Reading a nanobody interface on a Streptomyces DsbA family protein

The binder, a nanobody, covered a patch of helices, neighbouring strand and short loop on a DsbA family protein from Streptomyces. Acidic side chains dominated this surface, with a few hydrophobic and basic ones among them. All structures and effects described here were computed, and none was confirmed by experiment.

Target sequence: MSDSTTAPASPVVLEAWFDLQCPDCFQALDDVRALREKYGDRLDVQLRHFPLAKHKHAYAAAQAAEEAFEQGKGWPYAEALLARTAELGERGEPVLMEVATELGLDAEEFDTALIDGRHLLTVDADEAEGKAIKVTGTPTYVVDGERLDGGQSQDGLRARIEEITDRLLGG

Starting nanobody: QVQLVESGGGLVRTGGSLRLSCAASGSISGNNLMKWYRQAPGLQREWIATIASNGRTAYASSVEGRFTGSRENEETVYLYLNNLEPEDTAVYYCEVFFRATRTSYWGQGTQVTVSS

Structure prediction before any mutation:
């Protein structure tokens, strides 16, 4: 009955639909950190891109984050960039490169990736899927097919995510 | 595991055309992107094209208007190389990128040589 001869279960997937110029997504990082601390490897928090049209540099920031993921520092890059949303809004692409440099990424490759469009359709595919599942703002979370709209209120959101996660993990 | 095999390379004269194929070892379902790169001797690998699962395409400026990518089915994409120039001489590689897992698989490449 409880003898575990089976392979470990796959982690619960939490999709975090973020705009990397969105201040509310920066505030959402507190929940992401708490959830990762609570569940460890049993929860896989996936960054999904939903750049809002009102944020001039969000689309470029999403492509930059994809390059950072390619170089193995995706979440550190996204988090560092979210800590600078006002600065990103004012200065644009220089902020993207400054964060890459601060994290020790390959600057030449990163600069090339910002220009050549290699990540463009990856971001477009996320945006299209987000629209299809009715994401209309950021942050928005998806877990077990349930869309959870974040906005400014975060108190009940983490608890709901934990409730669903615990159920999927057999709690 | 996905295995990719490129084919269709060869020797062609300036102004000529080739069709490259990238064939997967099985059906590639889900949200994925098929990408083409090339690497000339002594240079860094260059991204040149992406074909999304819905058929949308994007191209590097160095090849836009001359190269066309298409998805034939869930296993195969093509890259049509038109108006070839000596500077297009390179090994051409395909990659499949699975968005959700951020997992990539690469082919071994096919040589394109463009003579004057």
């Amino acid at each position: 009955m409880s003898d575990s001869t089976t392979a470990p279960a796959s982690p619960v997937v939490l999709e975090a639909w973020f705009d990397l110029q969105c201040p509310d997504c920066f505030q959402a990082l507190d929940d992401v950190r708490a959830l990762r601390e609570k569940y460890g490897d049993r929860l896989d928090v996936q960054l999904r891109h939903f750049p809002l049209a009102k944020h001039k540099h969000a689309y470029a920031a999403a492509q930059a984050a994809e390059e950072a993921f390619e170089q193995g520092k995706g979440w550190p890059y996204a988090e560092a960039l979210l800590a600078r949303t006002a600065e990103l809004g004012e200065r644009g692409e220089p902020v993207l490169m400054e964060v890459a440099t601060e994290l020790g990424l390959d600057a030449e490759e990163f600069d090339t990736a910002l220009i050549d469009g290699r990540h463009l359709l990856t971001v477009d595919a996320d945006e299209a899927e987000g629209k299809a599942i009715k994401v209309t703002g950021t942050p928005t979370y998806v877990v077990d097919g349930e869309r959870l709209d974040g906005g400014q209120s975060q108190d009940g959101l983490r608890a709901r995510i934990e409730e669903i996660t615990d159920r999927l993990l057999g709690g | 595991q996905v295995q990719l095999v490129e084919s269709g390379g060869g020797l062609v004269r300036t102004g000529g055309s080739l069709r490259l194929s990238c064939a997967a070892s099985g059906s590639i379902s889900g949200n994925n992107l098929m990408k083409w790169y090339r690497q000339a001797p002594g240079l860094q690998r260059e991204w040149i094209a992406t074909i999304a699962s819905n058929g949308r395409t994007a191209y590097a400026s160095s090849v836009e208007g001359r190269f066309t990518g298409s998805r034939e089915n869930e296993e195969t994409v093509y890259l049509y190389l038109n108006n070839l120039e000596p500077e297009d001489t390179a090994v051409y590689y395909c990659e499949v990128f699975f968005r959700a897992t951020r997992t990539s698989y690469w082919g071994q490449g096919t040589q394109v040589t463009v003579s004057s």

Residues are numbered sequentially along each chain, without an antibody numbering scheme. Each design was compared with the parent sequence, meaning the best one found up to that point.

The first design changed the binder through Arg102Gly, and its predicted affinity fell sharply. In CDR3, Arg102 had formed a salt bridge with target Glu66, hydrogen-bonded to the Leu47 backbone and rested against Phe69. Glycine had no side chain for these jobs, and no reliable binding pose emerged.

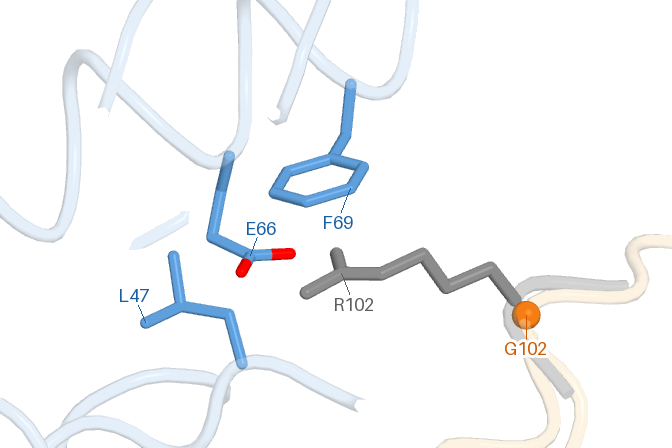
Arg102Gly laid onto the parent pose near Leu47, Glu66 and Phe69, with the old side chain gray, the new residue orange and target residues blue. Each close-up shows one of several predicted models, with close polar atoms joined by dashes; the description keeps to bonds found in a majority of the models.

Grafting Arg102Lys onto the parent sequence greatly loosened its modelled grip. Lysine kept the positive charge, yet the complex was again uncertain. Charge alone seemed insufficient, perhaps because arginine's flat guanidinium group can donate several hydrogen bonds while lying against a ring.

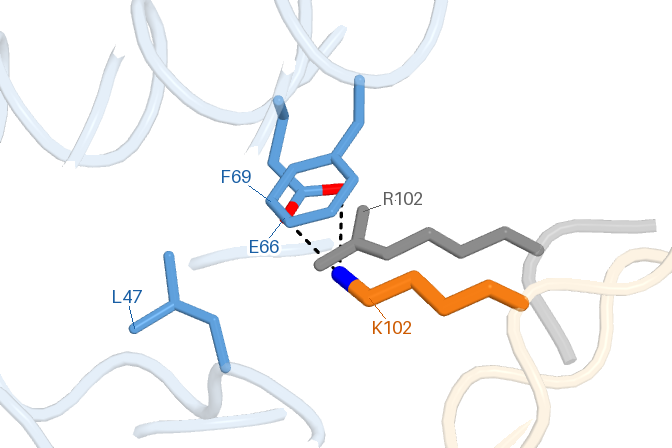
Arg102Lys beside target Leu47, Glu66 and Phe69.

With Ala100Gly in CDR3, the binder was predicted to bind more tightly. Alanine had only grazed target Gln46, whereas glycine hydrogen-bonded to it through the backbone, possibly because the loop could settle closer. Binder Arg56 also gained contact with target Leu121, although Arg102 lost its bond to Leu47. This design became the parent sequence.

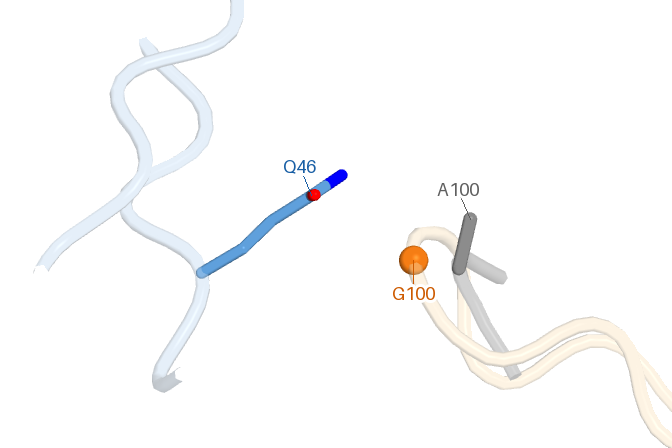
Ala100Gly beside target Gln46.

Arg99Trp, compared with the new parent, produced far looser predicted binding. This CDR3 arginine had paired with target Glu66 and Asp126, bonded to the Leu47 backbone and lain against Arg48 and Thr122. A bulky, neutral ring could not replace the salt bridges, which may explain why no dependable pose was found.

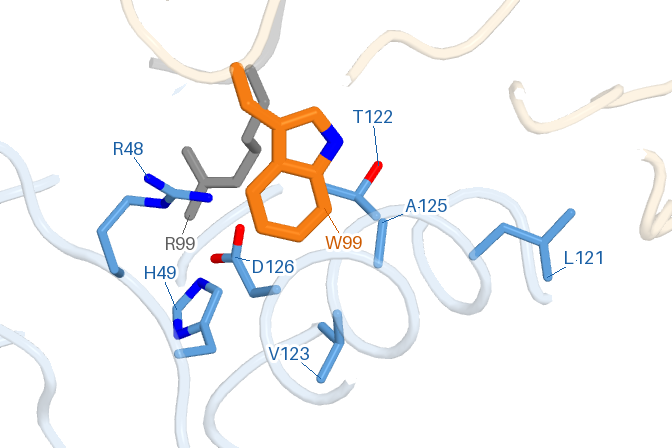
Arg99Trp laid onto the parent pose near target Arg48, Thr122 and Asp126.

In silico, Lys35Phe in CDR1 together with Arg56Ser and Tyr59Lys in CDR2 lowered affinity. Ser56 gave up the salt bridge to target Asp124 and most of the contact with Leu121. Position 35 stayed marginal, and position 59 lost a faint touch on target Asp116. The clearest losses were at 56, but the three effects could not be separated.

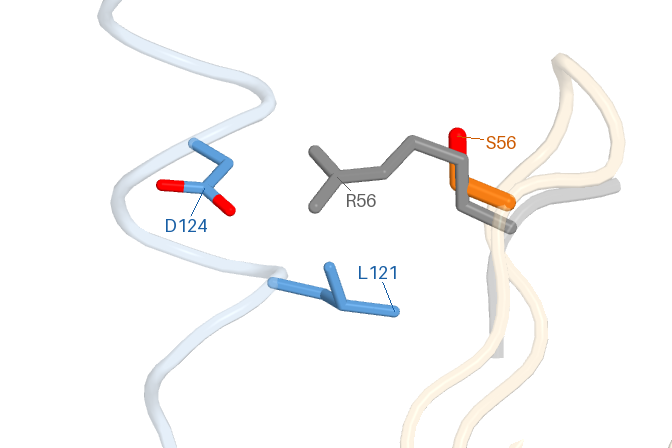
Arg56Ser beside target Leu121 and Asp124.

Once Arg102Ile was made, the binder was expected to grip far more loosely than its parent. The arginine's contacts with target Glu66 and Phe69 gave way to an uncertain complex. Isoleucine might suit an aromatic neighbour, but it is shorter and offers an acid nothing.

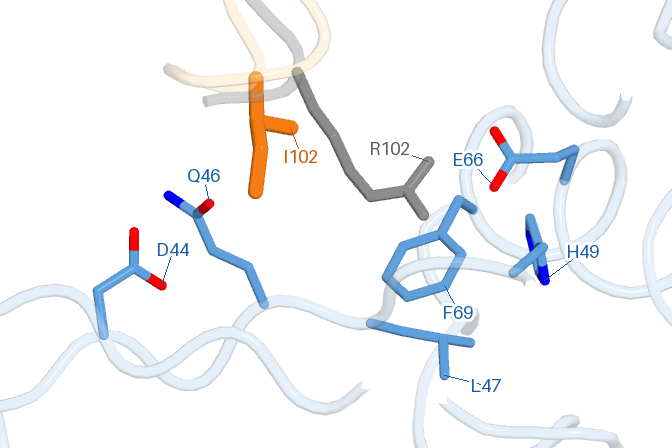
Arg102Ile laid onto the parent pose near target Leu47, Glu66 and Phe69.

The next design introduced Arg102Glu, and computed affinity dropped steeply. No convincing pose remained. The change put a negative charge where arginine had paired with target Glu66, so repulsion probably added to the loss of the salt bridge.

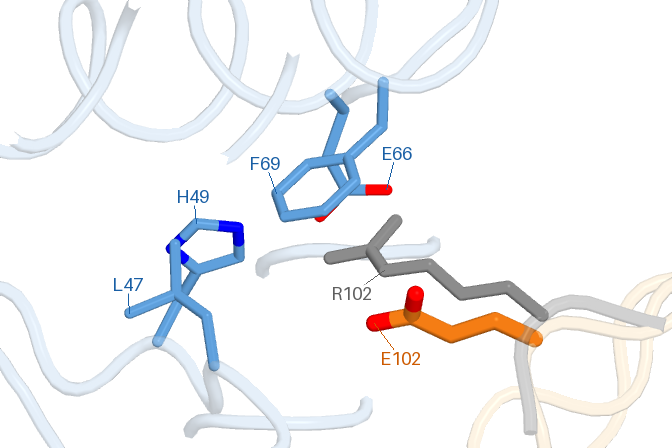
Arg102Glu laid onto the parent pose near target Glu66 and Phe69.

Adding Gly100Leu to the parent sequence greatly weakened its predicted hold. Glycine's backbone had bonded to target Gln46, but with leucine the binder could not be placed reliably. Since even alanine had fared worse than glycine, this position seemed to need minimal bulk or a backbone shape that glycine adopts easily.

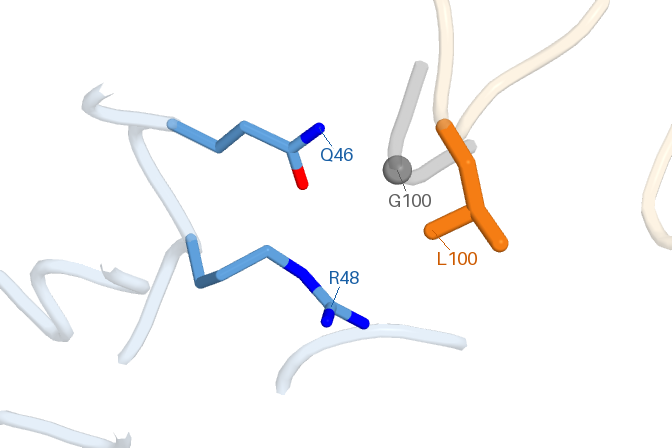
Gly100Leu beside target Gln46 and Arg48.

With Ser29Pro in CDR1, the binder appeared in the model to bind more tightly. Neither residue made steady contact with the target, so the effect was presumably indirect, perhaps a stiffening of the loop. Binder Arg99 left target Leu47 and the Arg48 surface for Ala125 and a salt bridge with Glu129, while binder Asn31 lost its hydrogen bond to that glutamate. Arg102 regained the Leu47 backbone. The change was carried forward.

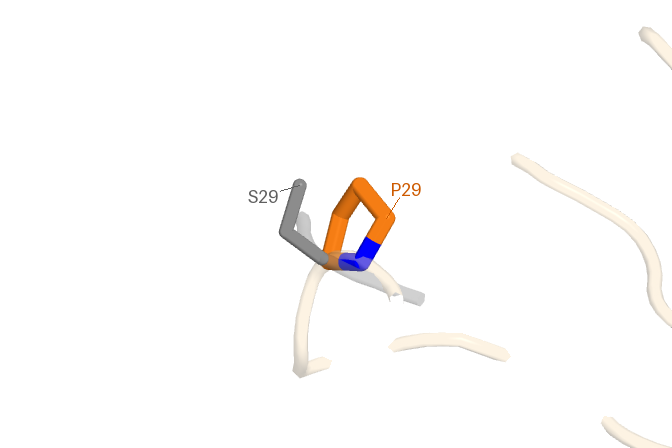
Ser29Pro, with no target residue close enough to be drawn.

Phe97Val in CDR3 produced looser predicted binding than the parent sequence. Phenylalanine had only brushed target Glu66 and Thr122, and valine made no lasting contact. Binder Arg99 shifted from Ala125 and Glu129 toward Glu66, suggesting that the ring had helped to position the loop.

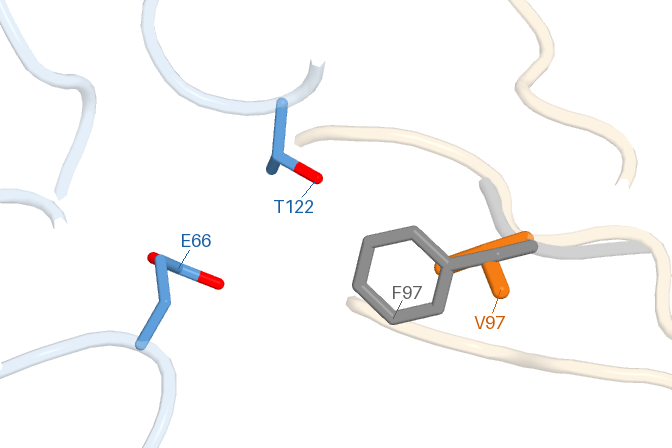
Phe97Val beside target Glu66 and Thr122.

By calculation, the CDR2 changes Ser53Pro, Arg56Asp and Thr57Val together raised affinity. Pro53 lightly touched target Ala125, and Val57, like the threonine, only skimmed Leu121. Asp56 still lay against Leu121 but gave up the salt bridge to Asp124, so that bridge was evidently dispensable here. The contacts did not explain the gain, and no single change could be credited. All three entered the parent sequence.

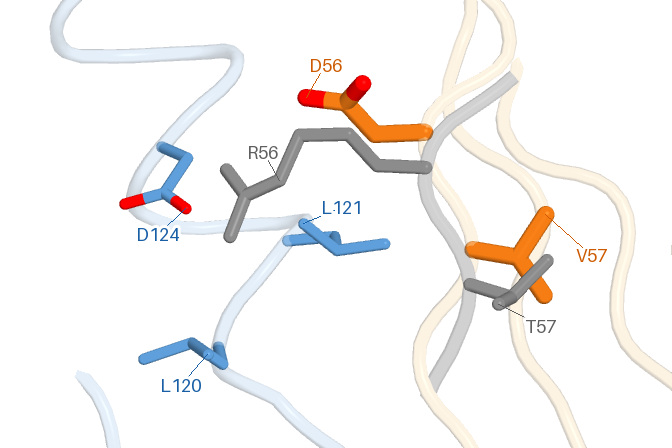
Arg56Asp and Thr57Val beside target Leu120, Leu121 and Asp124.

After Arg99Tyr, the binder was predicted to grip much more loosely. Arginine had lain across target Thr122 and Ala125 while pairing with Asp126 and Glu129. Tyrosine instead met target Tyr59 and Leu120 in a different pose. As with tryptophan, a ring seemed a poor substitute for a charge among these acids.

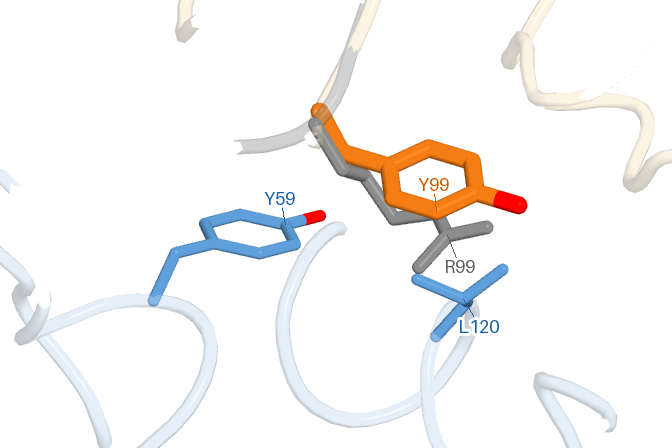
Arg99Tyr near target Tyr59 and Leu120, with the parent laid onto the new pose.

Another design combined Phe97Thr, Gly100Leu and Thr101Leu, and its predicted affinity fell a long way. These CDR3 positions had made only light contacts, 97 with target Glu66 and Thr122, and the other two around Gln46. No trustworthy pose survived. Gly100Leu had been very damaging alone in an earlier parent and may have been enough here.

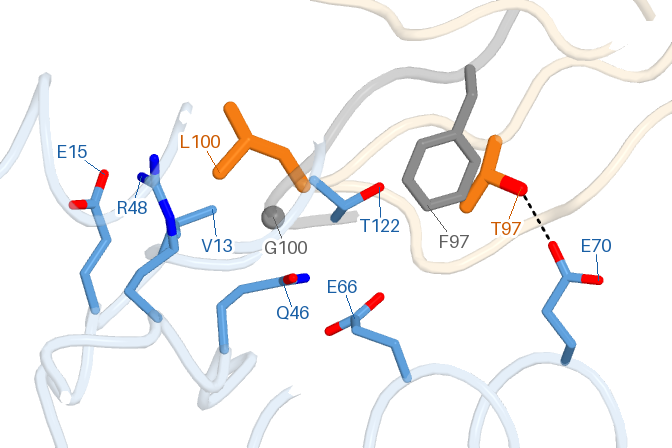
Gly100Leu and Phe97Thr near target Gln46, Arg48, Glu66 and Thr122.

Grafting on Lys35Asp, Asp56Leu and Arg99Asn greatly loosened the modelled grip. The pose shifted, and Asn99 rested on target Tyr59 without arginine's salt bridges. Leu56 scarcely reached target Leu121, and Asp35 lost lysine's slight contacts with Glu70 and Thr122. Removing Arg99 was a likely cause, though not an isolated one.

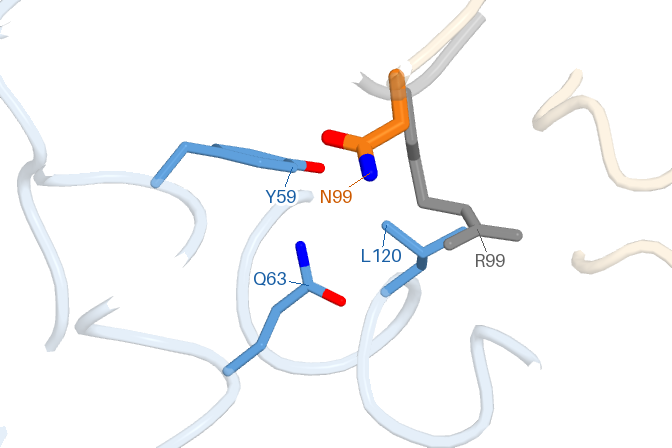
Arg99Asn near target Tyr59, Gln63 and Leu120, with the parent laid onto the new pose.

With Asn31His, Thr101His and Arg102Met, the binder was predicted to bind far less tightly. Met102 kept contact with target Phe69 but lost the polar bonds to Glu66 and Leu47, and neither histidine engaged the target steadily. The shifted pose brought new contacts, including a salt bridge from binder Lys35 to target Glu70, but pulled binder Asp56 off Leu121 and Arg99 off Thr122 and Ala125. Covering Phe69 was apparently not enough.

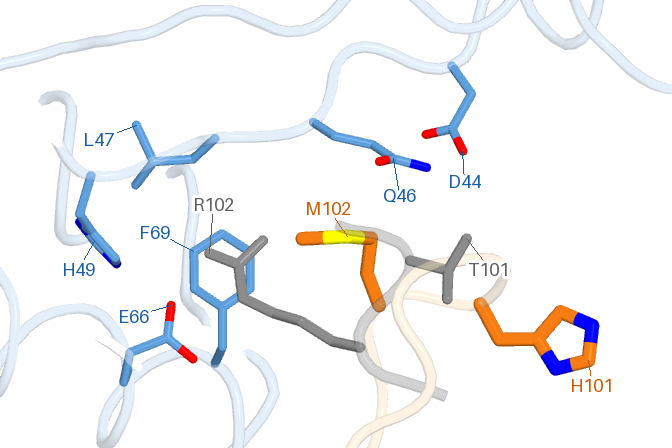
Arg102Met and Thr101His near target Gln46, Leu47, Glu66 and Phe69.

Leu33Phe, Gly100Arg and Thr103Asn together produced much looser computed binding. In CDR1, Leu33 had sat on target Leu121 and Thr122; in the shifted pose, phenylalanine lay on Glu129, Ala132 and Ile133. Arg100 and Asn103 found no steady partner, and binder Arg99 traded Ala125 and Glu129 for Leu47 and Glu66. Extra bulk at either 33 or 100 could have displaced the binder.

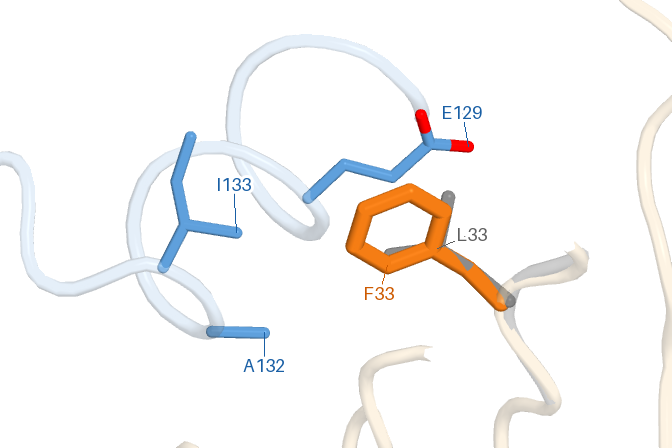
Leu33Phe near target Glu129, Ala132 and Ile133, with the parent laid onto the new pose.

The best design overall carried Ser29Pro, Ser53Pro, Arg56Asp, Thr57Val and Ala100Gly. It had a confidently modelled interface and was predicted to bind far better than the starting nanobody.

Final sequence: QVQLVESGGGLVRTGGSLRLSCAASGSIPGNNLMKWYRQAPGLQREWIATIAPNGDVAYASSVEGRFTGSRENEETVYLYLNNLEPEDTAVYYCEVFFRGTRTSYWGQGTQVTVSS

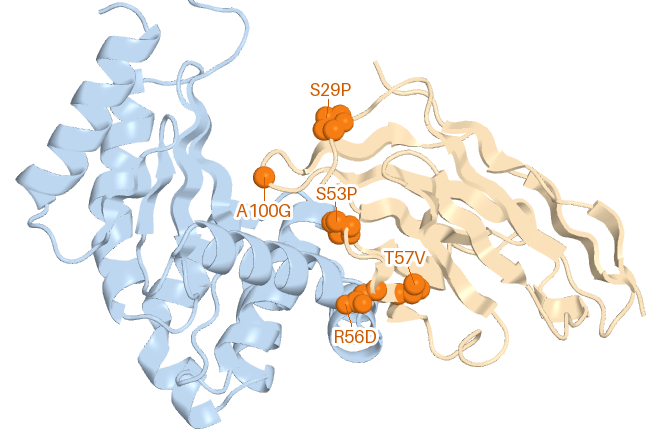
The final complex, with the target pale blue, the binder pale orange and the changed side chains as orange spheres.

Against this target, the predictions favored two CDR3 arginines, Arg99 reaching target Asp126 and Glu129, and Arg102 joining Glu66, Phe69 and the Leu47 backbone. Beside them, glycine was preferred at 100 and phenylalanine over valine at 97. Target Leu121 formed a hydrophobic centre for binder Leu33, Thr50, Ala52, Asp56 and Ala58, while framework Trp47 covered target Asp116 to Arg118, although most of these binder residues were never varied. Pro29 helped without touching the target, and Pro53, Asp56 and Val57 were favored as a set. The predictions argued against enlarging position 100 and, above all, against replacing either arginine, even with lysine at 102.